# Fitting a minibinder to a Clostridium single-stranded DNA-binding protein

The binder covers a surface of the target made mostly of β-strands, where aromatic side chains lie among lysines and arginines, with loops at the edges. The target is a single-stranded DNA-binding protein from Clostridium, and the binder is a helical protein of 66 residues.

Target sequence: MNKIVLLGRLVRDPELRTVESSGKVYTKFTIAVKREYKSSDGERKSDFIPLIMWEKKAEIACEYLKKGDTITLSGRVITKNYEDNEGKRRYFIEVSVDEFRKINMNKKLEEKREV

Starting binder: GLRAELFRILERLIGKKRAEKYFEELIDFAEGAGLSPNMSYDELEAMVANFYVVTLGPEDDAKYHQ

Here is the predicted structure of the unmutated complex.
């Protein structure tokens, strides 16, 4: 089983991209996930989780999400690696998103609700 | 300082020429992610790695195959 559920905030706008060889569309961006506890300096530090979305999900994300938006998502963890400029092999994780939902944290313009 | 450290980390990952090209974008990313002078070297390195992964990913596939 490989399943992850996250709640976090976009650190910048998603950008739609295309794999040159196949024409597949995708987007990669990072969410900040706050830890539950404060560190010794009194701040709740964040974990930065790189995401990838493919095809229709990528198109929807790029159309409707922007920097600072909060999302919930489910997906699976993918391991990847790259070689740095000094020849050192670096390892990282990325979340392939299966489902996401934007969370409306501000209700000021929620449709005619008693305002 | 902190900017110089971020540049050196980026330079080690992608080389000087590309680091110069992408440095301002890295700074924007880092500020959006909550860059802090309290961050350890490991945290800064993770932040730069995160930027690299999401910015220079599959559209630059040749980098993953070299």
């Amino acid at each position: 089983m490989n399943k992850i559920v996250l709640l976090g905030r976009l650190v910048r706008d998603p950008e739609l991209r295309t794999v040159e060889s196949s024409g597949k569309v995708y987007t990669k961006f990072t969410i900040a996930v706050k830890r539950e506890y404060k560190s010794s300096d009194g701040e709740r530090k964040s974990d930065f989780i790189p995401l990838i979305m493919w095809e229709k999900k990528a198109e929807i994300a790029c159309e409707y999400l922007k920097k600072g938006d909060t999302i919930t998502l489910s997906g699976r963890v993918i391991t990847k690696n790259y070689e740095d400029n000094e020849g050192k092999r670096r390892y990282f994780i990325e979340v392939s998103v299966d489902e996401f939902r934007k969370i409306n944290m501000n209700k000021k313009l929620e449709e005619k609700r008693e305002v | 300082g902190l900017r110089a450290e971020l540049f050196r980390i980026l330079e080690r990952l992608i080389g000087k020429k590309r680091a110069e090209k992408y440095f301002e974008e890295l700074i924007d990313f880092a500020e959006g992610a909550g860059l802090s002078p309290n961050m350890s070297y490991d945290e800064l390195e993770a932040m730069v790695a995160n930027f690299y992964v999401v910015t220079l990913g599959p559209e630059d596939d040749a980098k993953y195959h070299q």

All structures and binding changes here are computed predictions, with nothing measured. Each candidate carries one binder mutation and is compared with the current lead, initially the starting binder.

## p.Ala46Asn

Problem: After p.Ala46Asn, is the binder predicted to hold the target more or less avidly?

Solution: Far more avidly, it seems, and this candidate becomes the lead. Neither side chain makes a lasting target contact from this site in helix 3, so the benefit may be indirect. The binder shifts: its Asp28 gains a salt bridge to target Arg12, and its Leu56 engages target Lys28 and Tyr82, while some other contacts lapse.

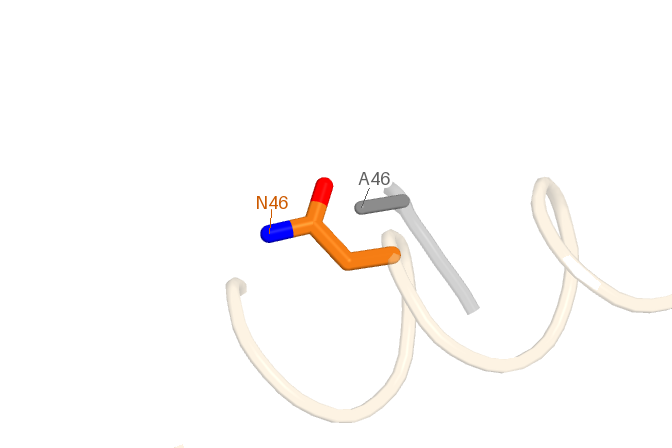
The p.Ala46Asn site, with old side chain gray and new orange; target residues, blue in the close-ups, are too distant to appear. These views use one predicted model apiece and draw its polar contacts as dashes; only those that persist from model to model count as bonds in the text.

## p.Gly32Asp

Problem: The p.Gly32Asp candidate is claimed to bind better than the current lead. Agree or disagree?

Solution: Disagree; predicted binding is about equal, so the lead stays. In helix 2, glycine's backbone hydrogen bond to target Arg9 gives way to aspartate's salt bridges with target Arg12 and Lys67. The pose moves and binder Asp28 loses those same partners, so the exchange probably cancels out.

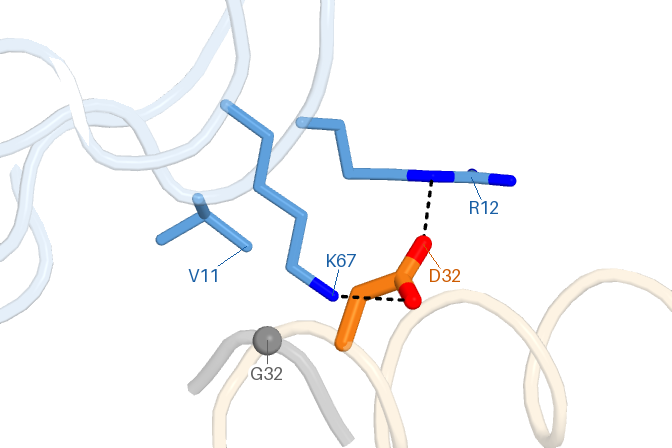
The p.Gly32Asp site with target Val11, Arg12 and Lys67.

## p.Thr55Asn

Problem: Would adopting p.Thr55Asn improve our hit against the target?

Solution: No, it is a major predicted setback. Thr55, in helix 3, hydrogen-bonds through its backbone to target Arg17. With asparagine, no reliable binding arrangement emerges, leaving no new contacts to interpret.

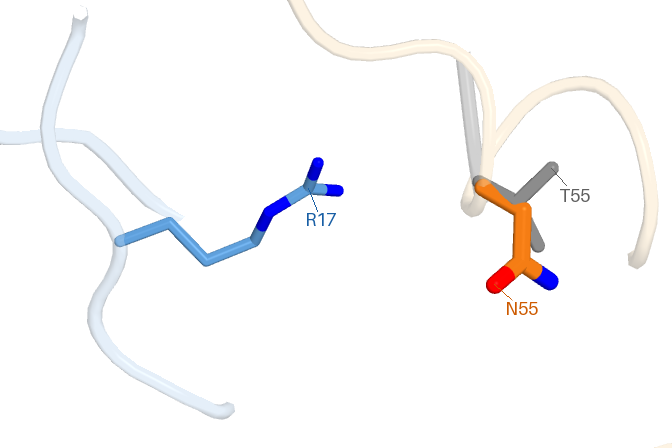
The p.Thr55Asn site with target Arg17.

## p.Leu56Phe

Problem: How would p.Leu56Phe change the interaction with the target?

Solution: It is expected to weaken it. Both residues make a backbone hydrogen bond from helix 3 to target Lys28, but only leucine nestles against target Tyr82 and Phe92. The rigid ring may fit poorly where the branched chain sits comfortably.

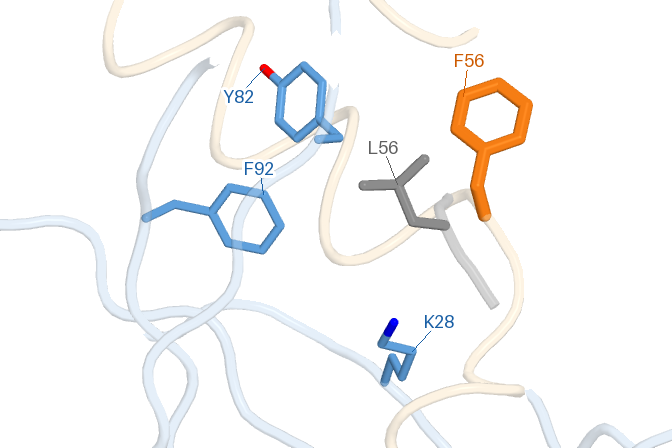
The p.Leu56Phe site with target Lys28, Tyr82 and Phe92.

## p.Thr55Gln

Problem: Suppose someone swaps in p.Thr55Gln. Is that an upgrade for binding?

Solution: No, a steep downgrade is predicted. Threonine's backbone link to target Arg17 is replaced by an uncertain complex. A longer, more flexible amide fares no better than asparagine.

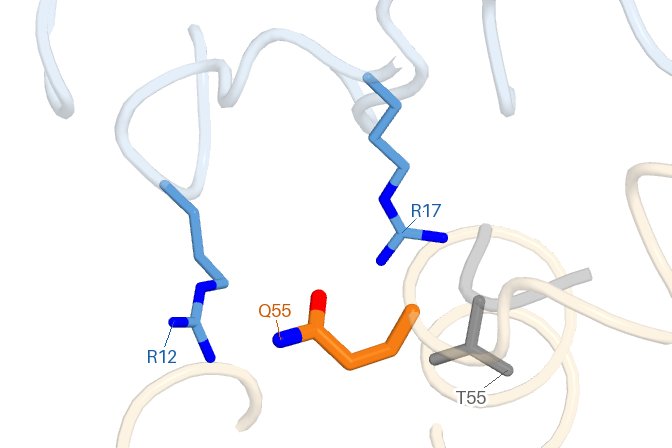
The p.Thr55Gln site with target Arg12 and Arg17.

## p.Ile14Val

Problem: After p.Ile14Val, does the modelled binder grip more or less avidly?

Solution: Less avidly, it seems. Either residue in helix 1 only grazes target Asn85, so local contacts do not explain the loss. The binder does reposition, and its Asp28 loses salt bridges to target Arg12 and Lys67, which may contribute.

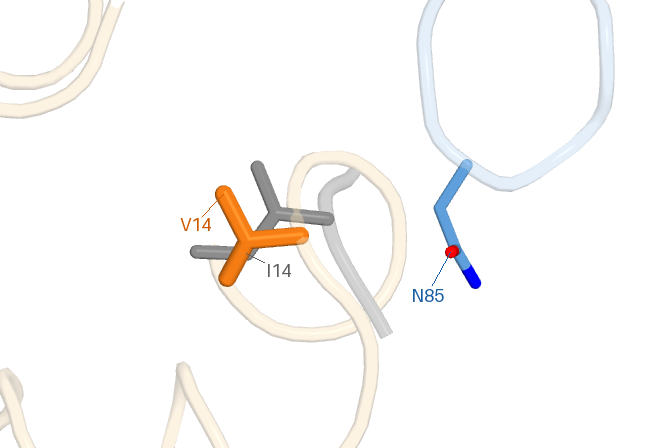
The p.Ile14Val site with target Asn85.

## p.Thr55Asp

Problem: The claim is that p.Thr55Asp makes a better binder than the current lead. Agree or disagree?

Solution: Disagree; it is predicted to bind far worse. Despite nearby target arginines, aspartate yields no trustworthy pose, whereas threonine bonds to target Arg17. A backbone bond needs no particular side chain, so the three losses here suggest that threonine's compact, branched shape or its hydroxyl matters.

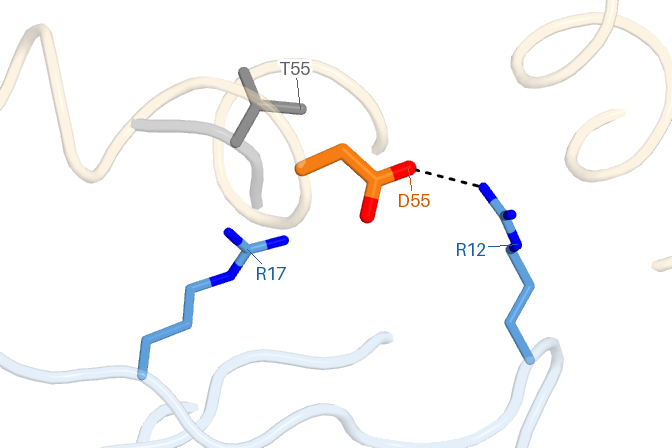
The p.Thr55Asp site with target Arg12 and Arg17.

## p.Gly57Met

Problem: Would replacing the current lead with p.Gly57Met improve our hit?

Solution: Yes, an improvement is predicted, and the mutation is carried forward. Glycine, in the loop after helix 3, merely brushes target Tyr26. Methionine lies against target Tyr82 and Phe92, plausibly because a flexible, nonpolar chain can mold to their rings. The binder also resettles, bringing its Glu59 against target Tyr26 and giving up its Asp28 salt bridges.

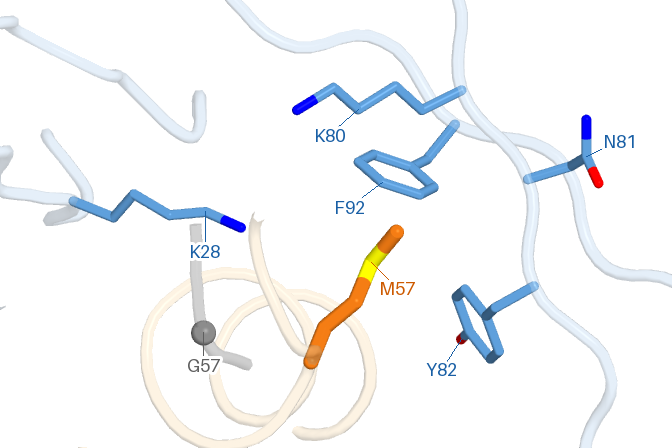
The p.Gly57Met site, with the old binder overlaid on the new pose, beside target Lys28, Lys80, Asn81, Tyr82 and Phe92.

## p.Ala49Phe

Problem: What would p.Ala49Phe do to the interaction?

Solution: It would weaken it greatly, by prediction. Alanine in helix 3 hardly reaches target Tyr82, while phenylalanine presses on target Arg90 and Phe92. However, binder Asn50 loses its hydrogen bond to the backbone of target Phe48, suggesting that the bulk disturbs the helix's seating.

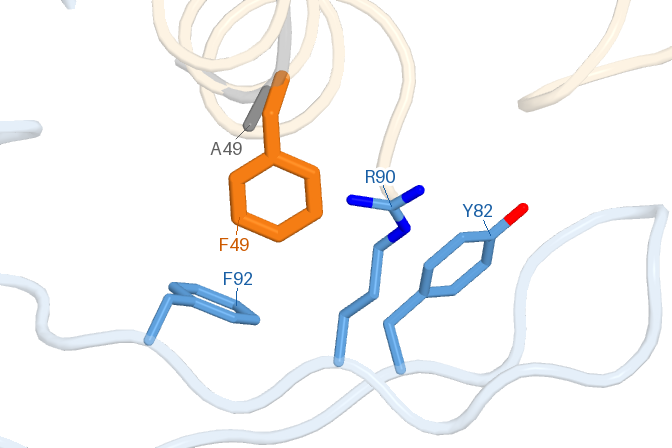
The p.Ala49Phe site with target Tyr82, Arg90 and Phe92.

## p.Phe29Val

Problem: Suppose p.Phe29Val is introduced. Would binding get an upgrade?

Solution: No, the prediction is a downgrade. From helix 2, phenylalanine spans target Val11, Arg12 and Thr30. Valine reaches only Arg12 and is probably too small to cover this patch.

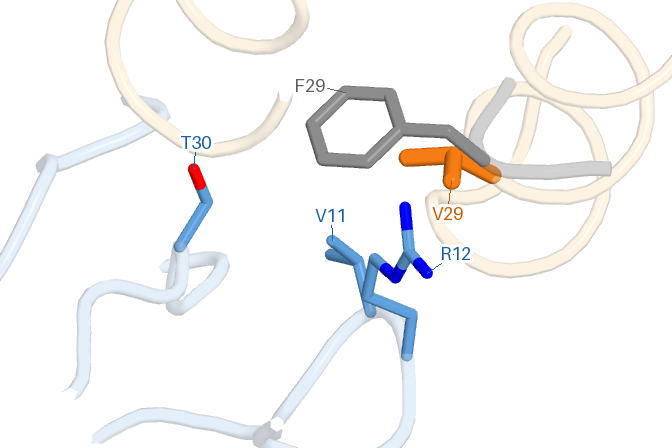
The p.Phe29Val site with target Val11, Arg12 and Thr30.

## p.Glu59Phe

Problem: With p.Glu59Phe, should the binder attach more or less avidly?

Solution: Far less avidly, the prediction says. This loop glutamate rests on target Tyr26, Ile52 and Trp54 and forms salt bridges with target Lys28 and Lys80. Phenylalanine keeps the packing, adds target Val19 and removes a like-charge approach to target Glu94, but forfeits both bridges. Those charge pairs appear to matter more.

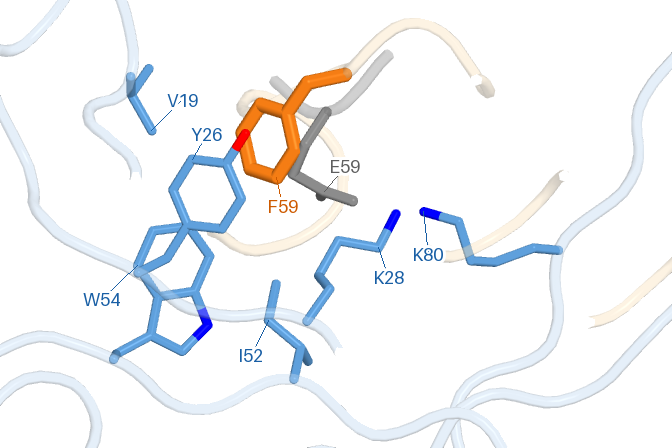
The p.Glu59Phe site with target Val19, Tyr26, Lys28, Ile52, Trp54 and Lys80.

## p.Gly32Phe

Problem: Someone claims that p.Gly32Phe outbinds the current lead. Agree or disagree?

Solution: Disagree; modelled binding is much worse. Glycine now skims target Val11 and Lys67, whereas phenylalanine meets both, plus target Arg9 and Gly68. Since the earlier lead tolerated aspartate, the likely trouble is a large nonpolar ring in a tight, positively charged spot.

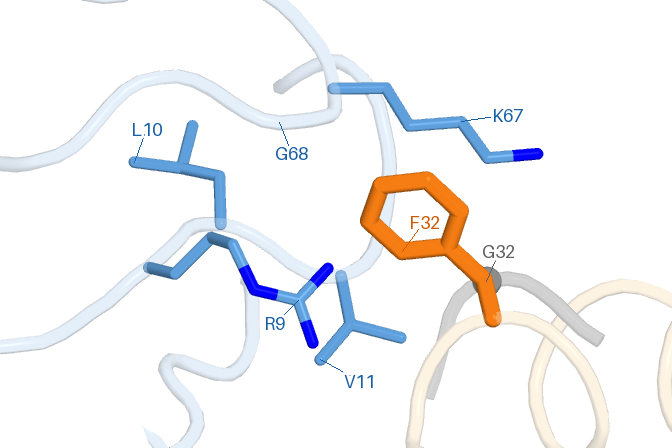
The p.Gly32Phe site with target Arg9, Leu10, Val11, Lys67 and Gly68.

## p.Glu45Asp

Problem: Would switching to p.Glu45Asp improve our hit?

Solution: No, it is predicted to be a lateral change, and the lead stays. Both acids form a salt bridge from helix 3 to target Arg90, so the shorter one apparently has enough reach.

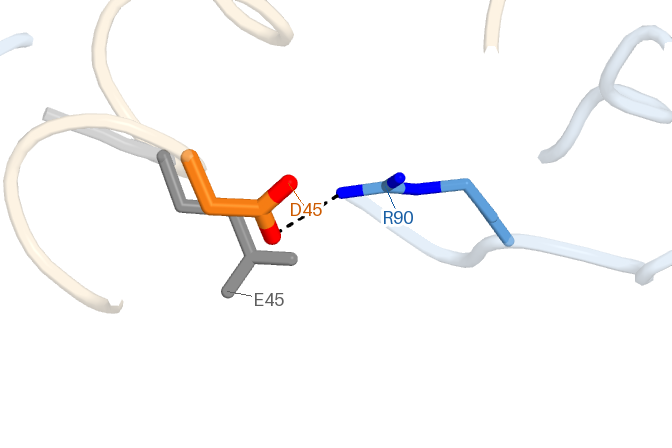
The p.Glu45Asp site with target Arg90.

## p.Val53Ala

Problem: How would p.Val53Ala affect the interaction with the target?

Solution: A sharp weakening is predicted. Alanine preserves this helix 3 position's backbone hydrogen bond to target Lys28 and its contact with target Phe92, but loses target Pro50. Valine's two extra methyl groups probably fill an important space.

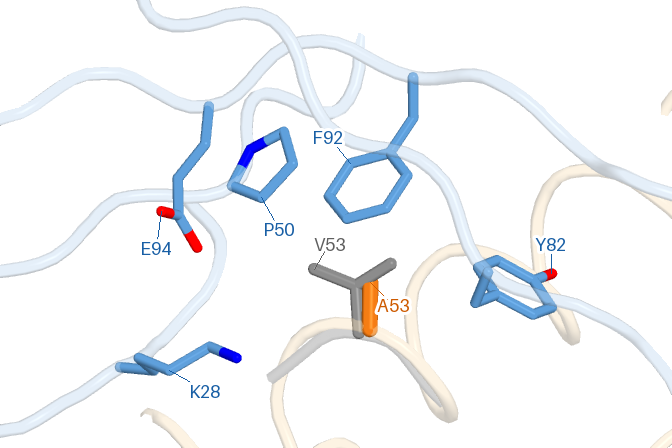
The p.Val53Ala site with target Lys28, Pro50, Tyr82, Phe92 and Glu94.

## p.Asn50Asp

Problem: If someone swaps in p.Asn50Asp, is that an upgrade?

Solution: No, it is a severe downgrade in predicted binding. Asparagine in helix 3 leans on target Phe48 and hydrogen-bonds to its backbone; aspartate gives no dependable pose. The shapes are similar, so burying a charge or losing a hydrogen-bond donor may be responsible.

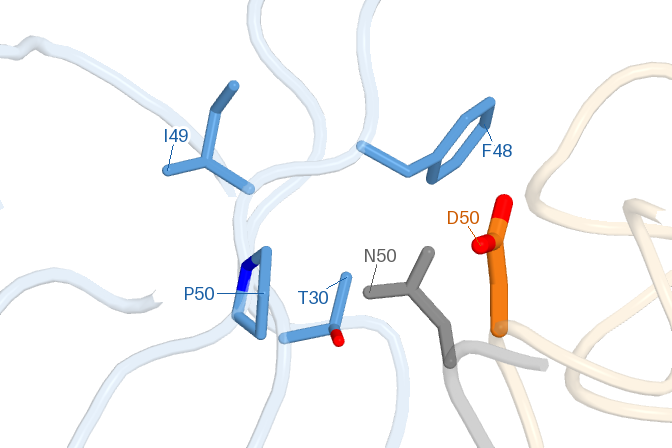
The p.Asn50Asp site with target Thr30, Phe48, Ile49 and Pro50.

## p.Asn50Ser

Problem: After p.Asn50Ser, is binding expected to be more or less avid?

Solution: More avid, it seems, and this candidate takes the lead. Serine still touches target Phe48 but hydrogen-bonds to target Thr30 instead. Its smaller size may let neighbors settle in: binder Met39 reaches target Phe48, and binder Asn38 and Glu43 gain hydrogen bonds to target Lys45 and Ser46, respectively. Binder Met57 does lose target Tyr82.

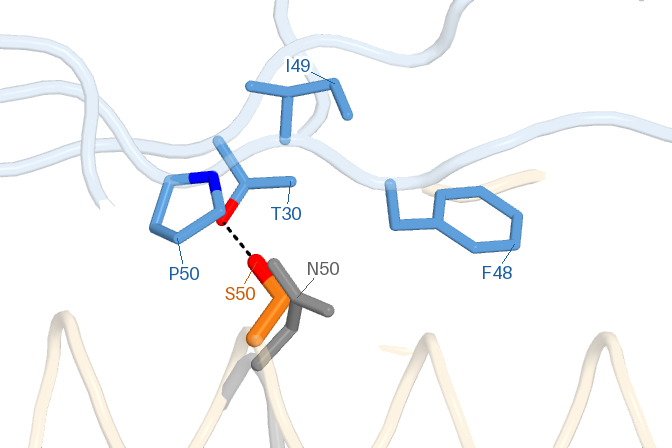
The p.Asn50Ser site with target Thr30, Phe48, Ile49 and Pro50.

## p.Ser50Leu

Problem: Consider the claim that p.Ser50Leu binds better than the current lead. Agree or disagree?

Solution: Disagree; it is computed to bind far worse. Leucine contacts target Thr30, Phe48 and Pro50 but cannot make serine's hydrogen bond. Binder Gly32 and Ala33 also lose target Arg9 and Val11, respectively. Together, the variants suggest that this site suits a small, neutral hydrogen-bond donor.

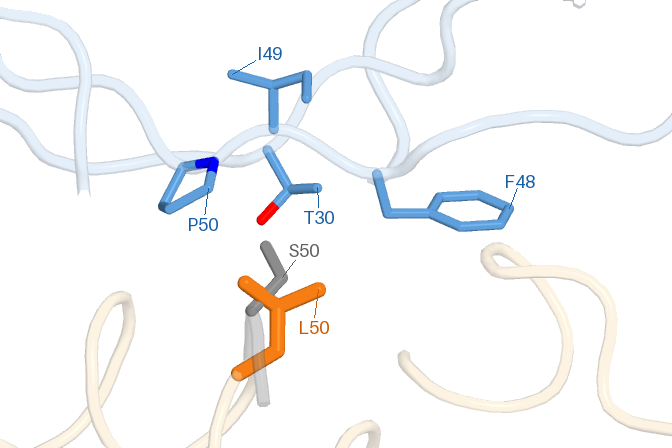
The p.Ser50Leu site with target Thr30, Phe48, Ile49 and Pro50.

## p.Glu25Asp

Problem: Would trading the current lead for p.Glu25Asp improve our hit?

Solution: No, the prediction is a sideways move, so glutamate stays. Either acid in helix 2 pairs with target Arg12. Binder Thr55 loses its hydrogen bond to that arginine, with little apparent cost.

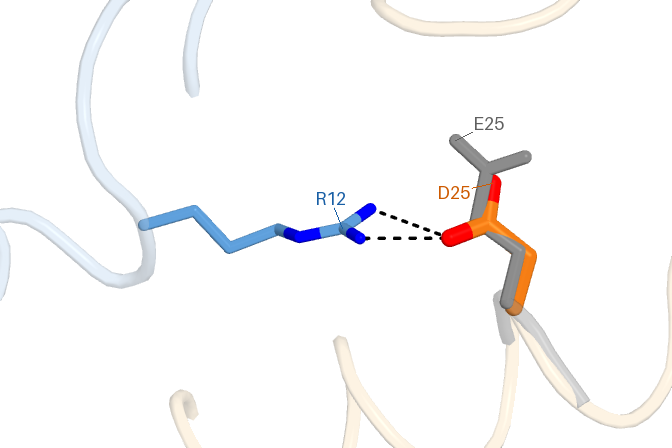
The p.Glu25Asp site with target Arg12.

## p.Asn38Asp

Problem: How would p.Asn38Asp alter the interaction?

Solution: It likely would not change predicted binding, and asparagine is retained. In the loop before helix 3, asparagine hydrogen-bonds to target Glu43 and, through the backbone, to target Lys45. Aspartate loses both bonds and sits near the like charge of target Glu43. The contacts do not explain why this costs so little.

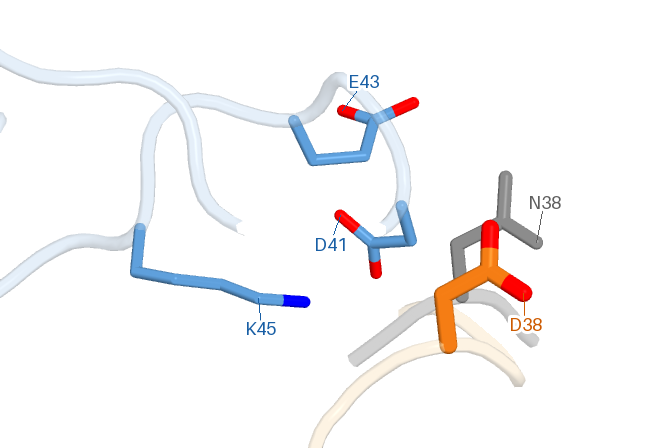
The p.Asn38Asp site with target Asp41, Glu43 and Lys45.

## What this target wants from a binder

The best design carries p.Ala46Asn/p.Asn50Ser/p.Gly57Met. Its interface is modelled with confidence, and it is predicted to bind far better than the starting binder.

Final binder: GLRAELFRILERLIGKKRAEKYFEELIDFAEGAGLSPNMSYDELENMVASFYVVTLMPEDDAKYHQ

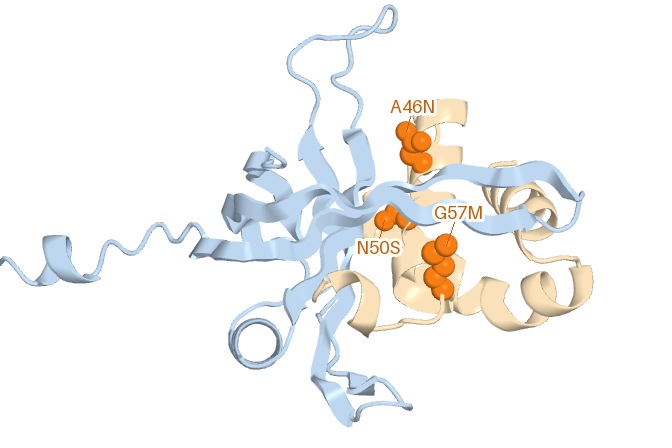
The whole final complex, with target pale blue, binder pale orange and side chains that differ from the start as orange spheres.

The predictions favor a closely fitted helix 3. On the binder, that means a small residue at 49, serine at 50 to bond with target Thr30, valine at 53 against target Pro50, and threonine at 55. Asparagine is favored at 46 and touches target Phe48 in the final complex, although its initial benefit looks indirect.

Nonpolar side chains do best when matched to their patch. Binder Phe29 covers target Val11, Arg12 and Thr30, while binder Met57 finishes against target Lys80 and Phe92. Leucine is preferred to phenylalanine at binder position 56, and isoleucine to valine at 14.

Among charges, the predictions favor binder Glu59 pairing with target Lys28 and Lys80. Either acid serves at binder positions 25 and 45, and aspartate is tolerated at 38. They disfavor phenylalanine at binder positions 32, 49 and 59, aspartate or leucine at 50, alanine at 53, and asparagine, glutamine or aspartate at 55. On this surface, extra contact tends to disappoint when it comes at the expense of an existing fit or charge pair.